User: The target is a bacterial NIF system FeS cluster assembly NifU N-terminal domain-containing protein.

Target sequence: MDRQEAIEFLLDHYENPRNYGPLEEADVSLKGGNPGCADVITMYGRFDEQGRLAQVQWEGEGCTISRAAASYVTELTRGMTAEEIENLSFEDLIEDLGREVVMTRPTCATLALGTLKRGVHEYRMRKLSQQDDAPKQAHEQPQPPQSPQPGSAQ

Starting binder: QASPELAKYLLDFFDLIDQVRRHMRENGGELSEEYRELIRAMARAFRESPSAEVVEYFRREVRRLLAN

Predicted complex (target, then binder):
Amino acid sequence: MDRQEAIEFLLDHYENPRNYGPLEEADVSLKGGNPGCADVITMYGRFDEQGRLAQVQWEGEGCTISRAAASYVTELTRGMTAEEIENLSFEDLIEDLGREVVMTRPTCATLALGTLKRGVHEYRMRKLSQQDDAPKQAHEQPQPPQSPQPGSAQ
Amino acid sequence: QASPELAKYLLDFFDLIDQVRRHMRENGGELSEEYRELIRAMARAFRESPSAEVVEYFRREVRRLLAN
């Protein structure tokens, strides 16, 4: 990406934020922030029946870089599965945003994707637990999950 | 890849935008449209000429605005 394209990319996402606003009844709704920083970004996601992120939105307050990154992350992740999102590289995100611009502000640049990854991970773990703990008749007690899934699933 | 100079100008420019937005929040929005127009003018000027001169011009304008 040449220099003019990098400037236009970040300014465009800042001035024209994509997918800004809350999402009702989202599968993923997680608020993230950085310690010692005023940035607060909430990431929302809803998966379709094929397990792909059909809707992804964000809202919050933050510095210019964190807002531009949040806007970009919603475009990047739409259509991905939960596993694909969890496997996204922060290094690749920094390269997409413009490494020389955002490298000195890594906590701002990674806040939105980090928050979304956490929310998606929690969603995935909840779904796996529901599969293992599928409700039986109200008369029967649920059996405990037997698989070691959290955090190690790929 | 952006040159080191261009990356610095963009970061300095973003810091000016952040100062204006912080000021808007602290003043309850009474001057909201005026501040929004300033941010738009800053972004347009920087997009057309990403340079130290544009950054310094708007640094002075922001300083003047925040002093009032």
């Amino acid at each position: 990406m040449d220099r003019q394209e990098a400037i236009e990319f970040l300014l465009d996402h800042y001035e024209n934020p994509r997918n800004y606003g809350p999402l009702e009844e989202a599968d993923v709704s997680l608020k993230g922030g950085n310690p010692g920083c005023a940035d607060v970004i909430t990431m929302y996601g809803r998966f379709d029946e094929q397990g792909r992120l059909a809707q992804v939105q964000w809202e919050g307050e933050g510095c210019t870089i964190s807002r531009a990154a949040a806007s970009y992350v919603t475009e990047l992740t739409r259509g991905m599965t939960a596993e694909e999102i969890e496997n996204l590289s922060f290094e690749d995100l920094i390269e997409d945003l413009g490494r020389e611009v955002v490298m000195t502000r890594p906590t701002c640049a990674t806040l939105a994707l980090g928050t979304l990854k956490r929310g998606v991970h929690e969603y995935r773990m909840r779904k796996l637990s529901q599969q293992d703990d599928a409700p039986k008749q109200a008369h029967e007690q649920p059996q405990p999950p037997q698989s070691p899934q959290p955090g190690s699933a790929q | 890849q952006a040159s080191p100079e261009l990356a610095k100008y963009l970061l300095d420019f973003f810091d000016l935008i952040d100062q204006v937005r912080r000021h808007m929040r602290e003043n309850g929005g009474e001057l909201s449209e005026e501040y929004r127009e300033l941010i738009r003018a800053m972004a347009r000027a920087f997009r057309e000429s990403p340079s130290a001169e544009v950054v310094e011009y708007f640094r002075r304008e922001v300083r003047r605005l925040l002093a009032n």

All structures and binding effects here are computed rather than measured. What does A43→I do in the binder?

Expert: Computed binding goes up, so this mutant becomes the reference, the best design so far and the base for further replacements. A43 in helix 2 only grazes target L11 and E15. Isoleucine rests against target Y14 and E15, probably covering surface that alanine is too short to reach.

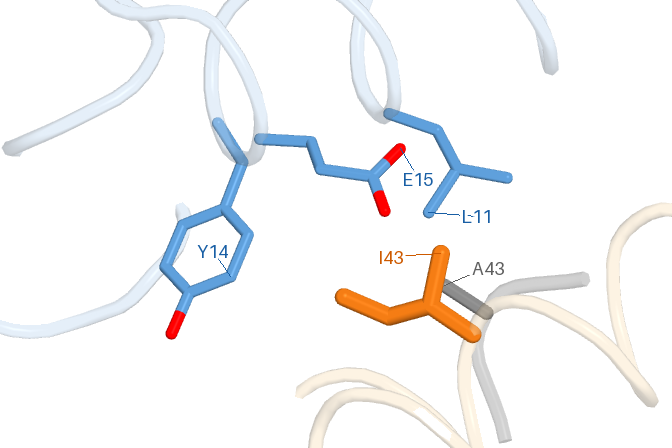
Binder A43→I, with the old side chain gray, the new one orange, and target L11, Y14 and E15 blue. Here and below, any dashes link polar atoms that lie close in one sampled model; the text goes by what most predictions agree on, which may be fewer bonds.

User: What about R25→Q in helix 1?

Expert: Computed binding holds about level, and the reference keeps R25. A salt bridge to target E61 becomes a hydrogen bond, suggesting that a neutral polar partner serves about as well.

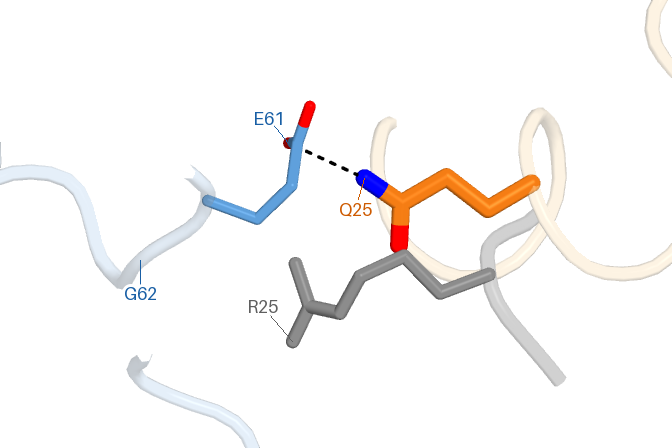
Binder R25→Q beside target E61 and G62.

User: How does F13→Y fare?

Expert: Computed binding goes down, so F13 stays. This helix 1 phenylalanine brushes target L11, while tyrosine finds no lasting contact. Binder L6 and P50 lose contacts with target R3 and I7, and binder R21 loses its hydrogen bond to target Y14, so the added hydroxyl may shift the fit.

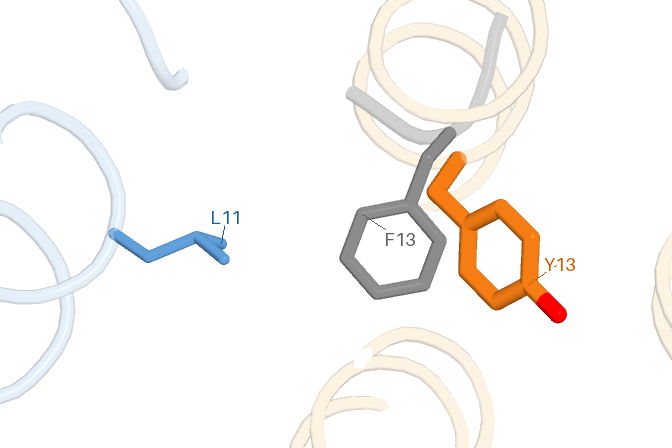
Binder F13→Y beside target L11.

User: And I39→L in helix 2?

Expert: This replacement sends computed binding down and is dropped. Isoleucine's faint contact with target Y14 disappears, along with binder R21's bonds to target Y14 and E61. The two side chains are the same size, so branching probably matters.

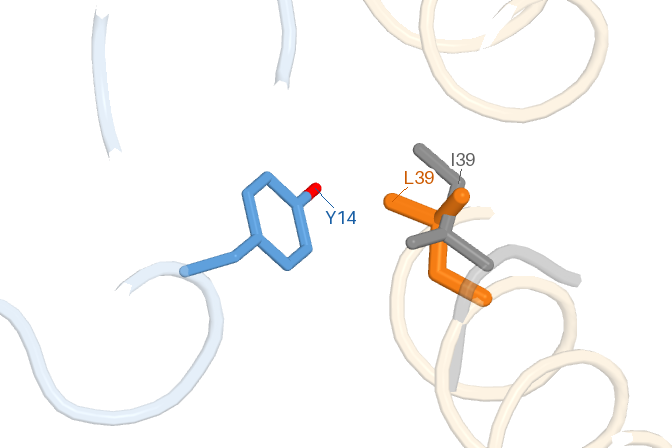
Binder I39→L beside target Y14.

User: What happens with D18→V?

Expert: Computed binding goes down sharply, and D18 is retained. In helix 1, aspartate lies against target C63 and hydrogen-bonds to the backbone and side chain of target T64. Valine's side chain cannot make those bonds, a plausible cause, though this mutant cannot be placed reliably on the target.

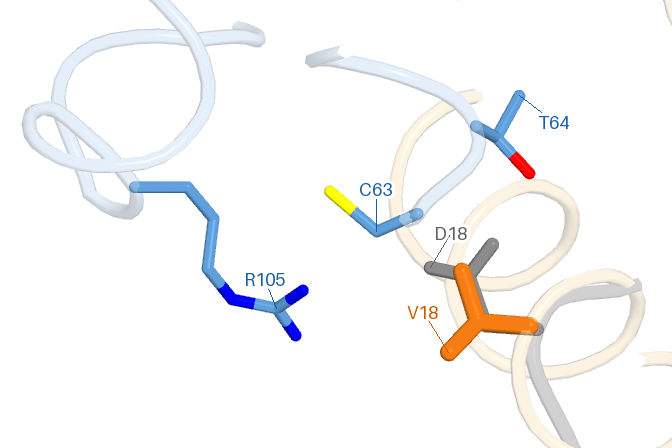
Binder D18→V laid onto the reference pose, with target C63, T64 and R105.

User: What about A7→V together with S49→N?

Expert: With this pair, computed binding goes up, and both enter the reference. In helix 1, valine meets target E100 and V101 as alanine does, perhaps more snugly. Loop position 49 has no stable target contact either way, and binder P50 loses its contact with target I7. Neither replacement can be credited alone.

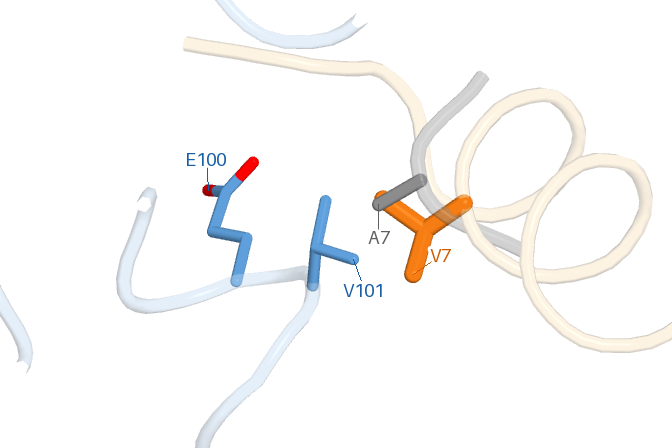
Binder A7→V beside target E100 and V101.

User: And P50→H in that loop?

Expert: Computed binding goes far down, so proline stays. P50 only skims target Q4, and the mutant's placement is uncertain, so contacts do not explain the loss. Proline's rigidity may help shape the loop.

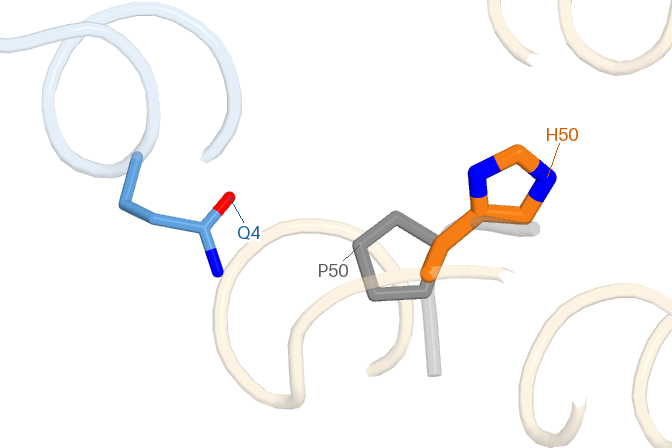
Binder P50→H laid onto the reference pose, with target Q4.

User: What does the binder's L11→M do?

Expert: It takes computed binding down, leaving the reference unchanged. This helix 1 leucine sits against target V101, whereas methionine reaches target I65 and R105. The new contacts apparently do not repay losing the old one or ordering a more flexible chain.

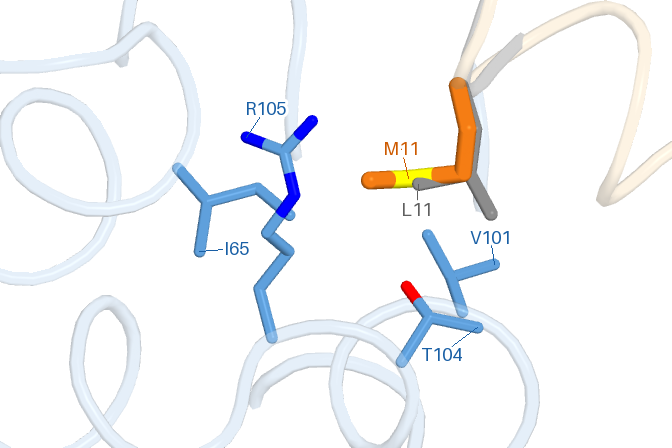
Binder L11→M among target I65, V101, T104 and R105.

User: How about D18→N?

Expert: Computed binding goes down steeply, and the reference keeps aspartate. Asparagine preserves the contact with target C63 and the hydrogen bonds to target T64, so the contacts offer no explanation. Aspartate's negative charge may make it a better partner for the target's backbone NH and hydroxyl there.

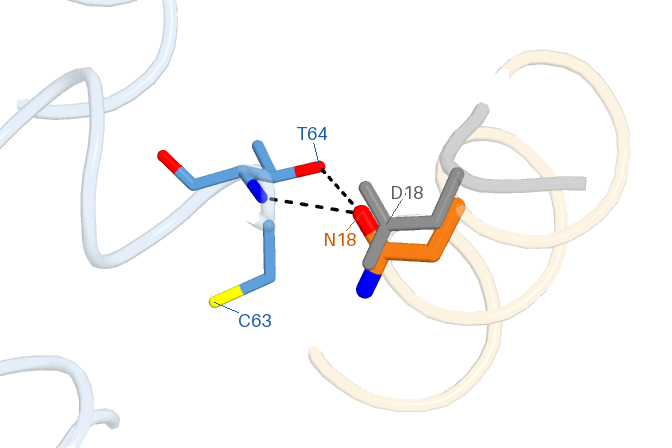
Binder D18→N beside target C63 and T64.

User: What if R21→D comes with I39→V?

Expert: Together they bring computed binding down, and neither is kept. R21 in helix 1 hydrogen-bonds to target Y14 and pairs with target E61, despite lying near the positive target R67. Aspartate trades these for a salt bridge to that arginine, while valine grazes target Y14 much as isoleucine does. The trade may be unfavorable, but the two effects cannot be separated.

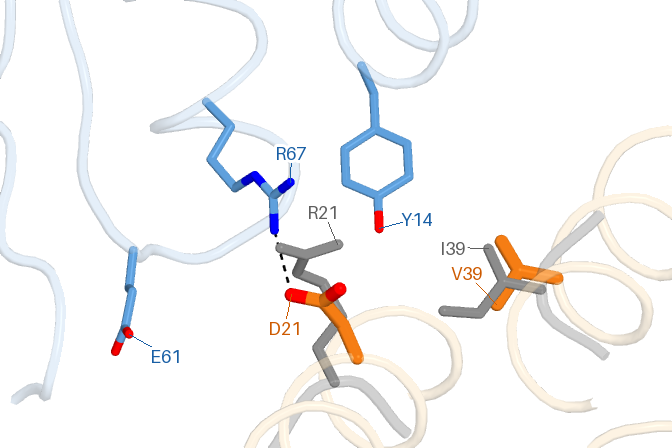
Binder R21→D and I39→V with target Y14, E61 and R67.

User: And R21→L alone?

Expert: Computed binding goes down by a wide margin, so R21 remains. Leucine still leans on target Y14 but loses the hydrogen bond and the bridge to target E61. Binder V7 and D15 also lose their links to target V101 and R105. Nonpolar contact seems a poor substitute for arginine's polar bonds.

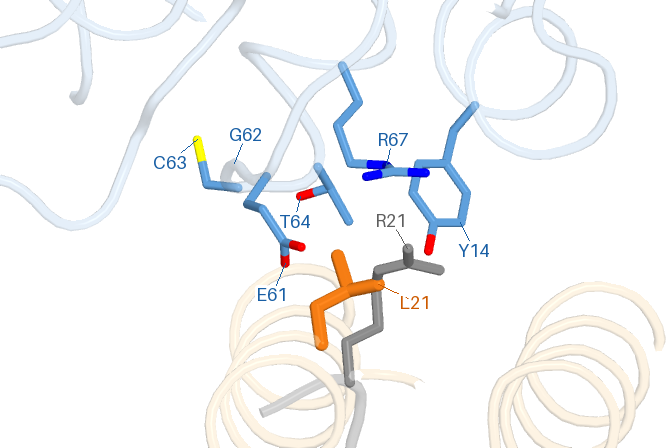
Binder R21→L with target Y14, E61, R67 and nearby residues.

User: What comes of the binder's L10→F?

Expert: Computed binding goes up, making this mutant the reference. The ring in helix 1 keeps leucine's contacts with target I7 and V101 and adds target L10 and L11, probably filling this hydrophobic patch better. Binder I17 and D18 settle against target T64, though D18 loses its hydrogen bond to that side chain.

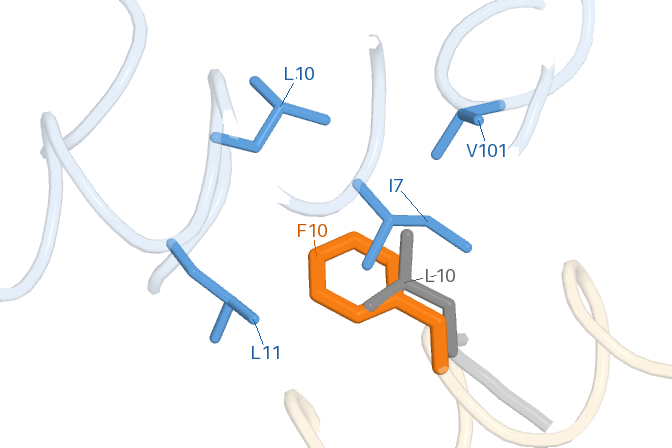
Binder L10→F among target I7, L10, L11 and V101.

User: How does L6→M compare?

Expert: Here computed binding goes down, and leucine stays. Near the start of helix 1, L6 rests on target I7, which methionine only brushes, and binder V7 loses target E100. Branched leucine may fit this surface more closely.

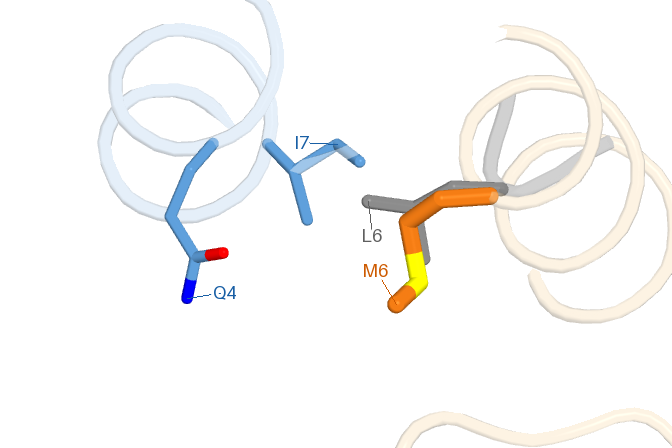
Binder L6→M beside target Q4 and I7.

User: What about F14→Q?

Expert: Computed binding goes down a long way, so the reference stands. From the middle of helix 1, F14 contacts target L10, L11, Y14, T64 and I65. Glutamine keeps the last two and adds target R105. Burying a polar amide in these largely nonpolar surroundings is probably costly.

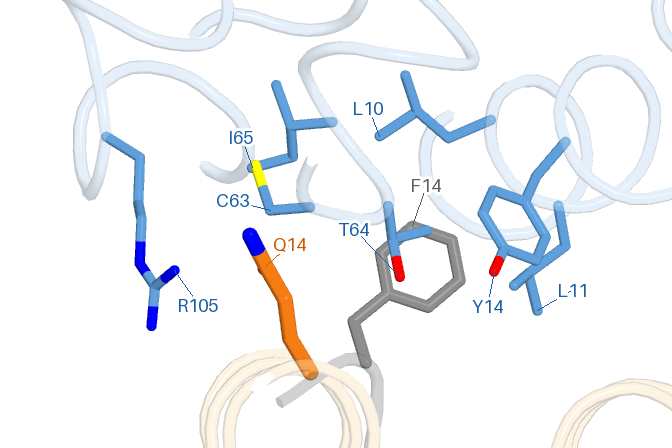
Binder F14→Q with target L10, L11, Y14, C63, T64, I65 and R105.

User: And F14→A?

Expert: Computed binding goes up, and alanine joins the reference. Of the ring's partners it keeps only target T64, but binder D18 regains its hydrogen bond to that side chain, and binder L6 and I39 gain contact with target Q4 and Y14. A small residue may let the helix seat better. This suggests that glutamine's problem is its polarity or fit more than the missing ring.

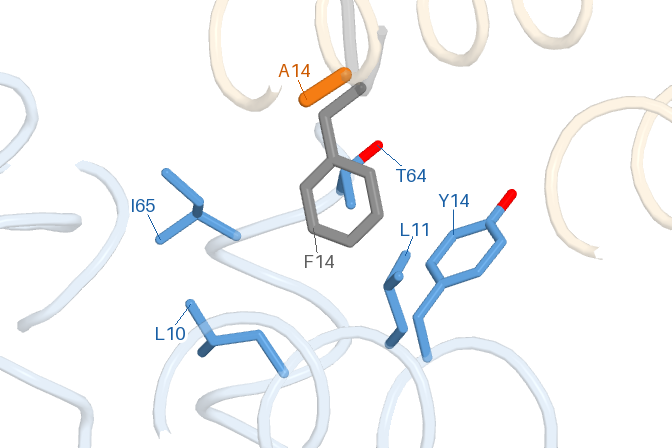
Binder F14→A among target L10, L11, Y14, T64 and I65.

User: What does D18→A do?

Expert: It moves computed binding down, so D18 is kept. Alanine loses the hydrogen bonds to target T64 and scarcely reaches target C63, while binder I39 loses its hold on target Y14. Alongside valine and asparagine, this points to a preference for the carboxylate.

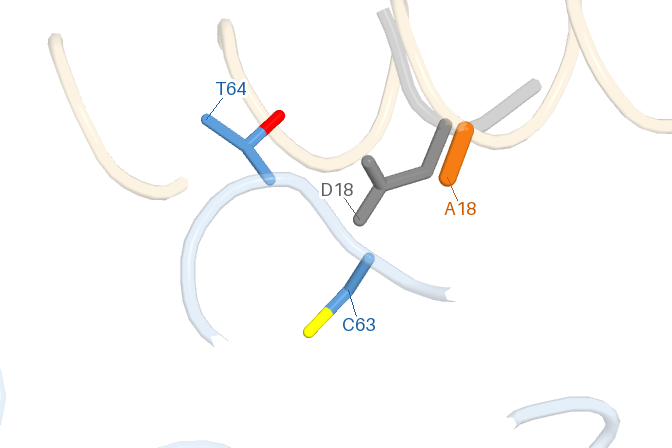
Binder D18→A beside target C63 and T64.

User: How about S3→E with I17→L?

Expert: Computed binding is essentially unchanged, and neither is carried forward. In the opening loop, a light touch on target R3 becomes a backbone hydrogen bond. In helix 1, leucine lies against target Y14 as isoleucine does, but binder R21 and I39 lose their packing there. Gains and losses may cancel.

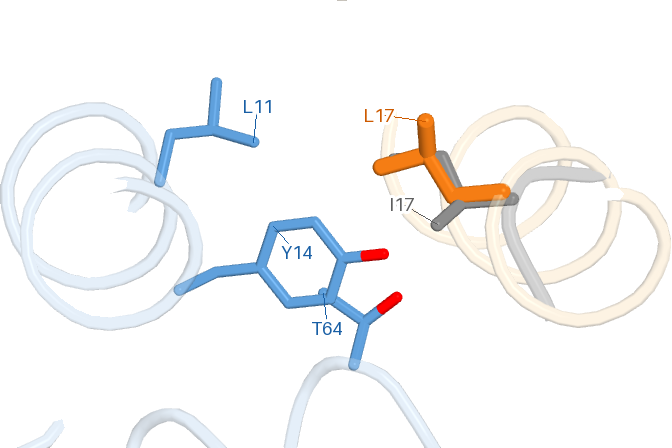
Binder I17→L with target L11, Y14 and T64.

User: Which design is best overall?

Expert: It is the reference carrying A7→V, L10→F, F14→A, A43→I and S49→N. Its computed binding is far above the starting binder's, and its interface is confidently predicted.

Final binder: QASPELVKYFLDFADLIDQVRRHMRENGGELSEEYRELIRAMIRAFRENPSAEVVEYFRREVRRLLAN

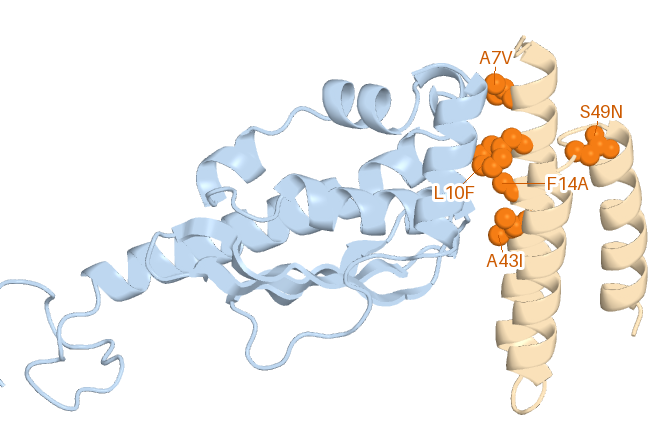
The final complex, with the target pale blue, the binder pale orange and side chains that differ from the start as orange spheres.

User: What does this target want from a binder?

Expert: The predictions favor a first helix that combines hydrophobic and polar contacts. Binder L6, V7 and an aromatic F10 cover the patch around target I7 and V101, with leucine preferred over methionine at binder positions 6 and 11. Small, nonpolar alanine suits binder position 14.

On the polar side, they favor binder D18 at target C63 and T64, and binder R21 linking target Y14 and E61. Binder position 25 accepts arginine or glutamine. Binder I17, I39 and I43 surround target Y14 with nonpolar side chains. Salt bridges also join binder D15 to target R105 and binder R47 to target E8 and E15, though no mutant tests those positions.

The largest predicted losses come from putting valine or asparagine at binder position 18, leucine at 21, glutamine at 14 or histidine at 50. The predictions also favor keeping binder F13 and I39, which, like P50, are sensitive to replacement even when they hardly contact the target.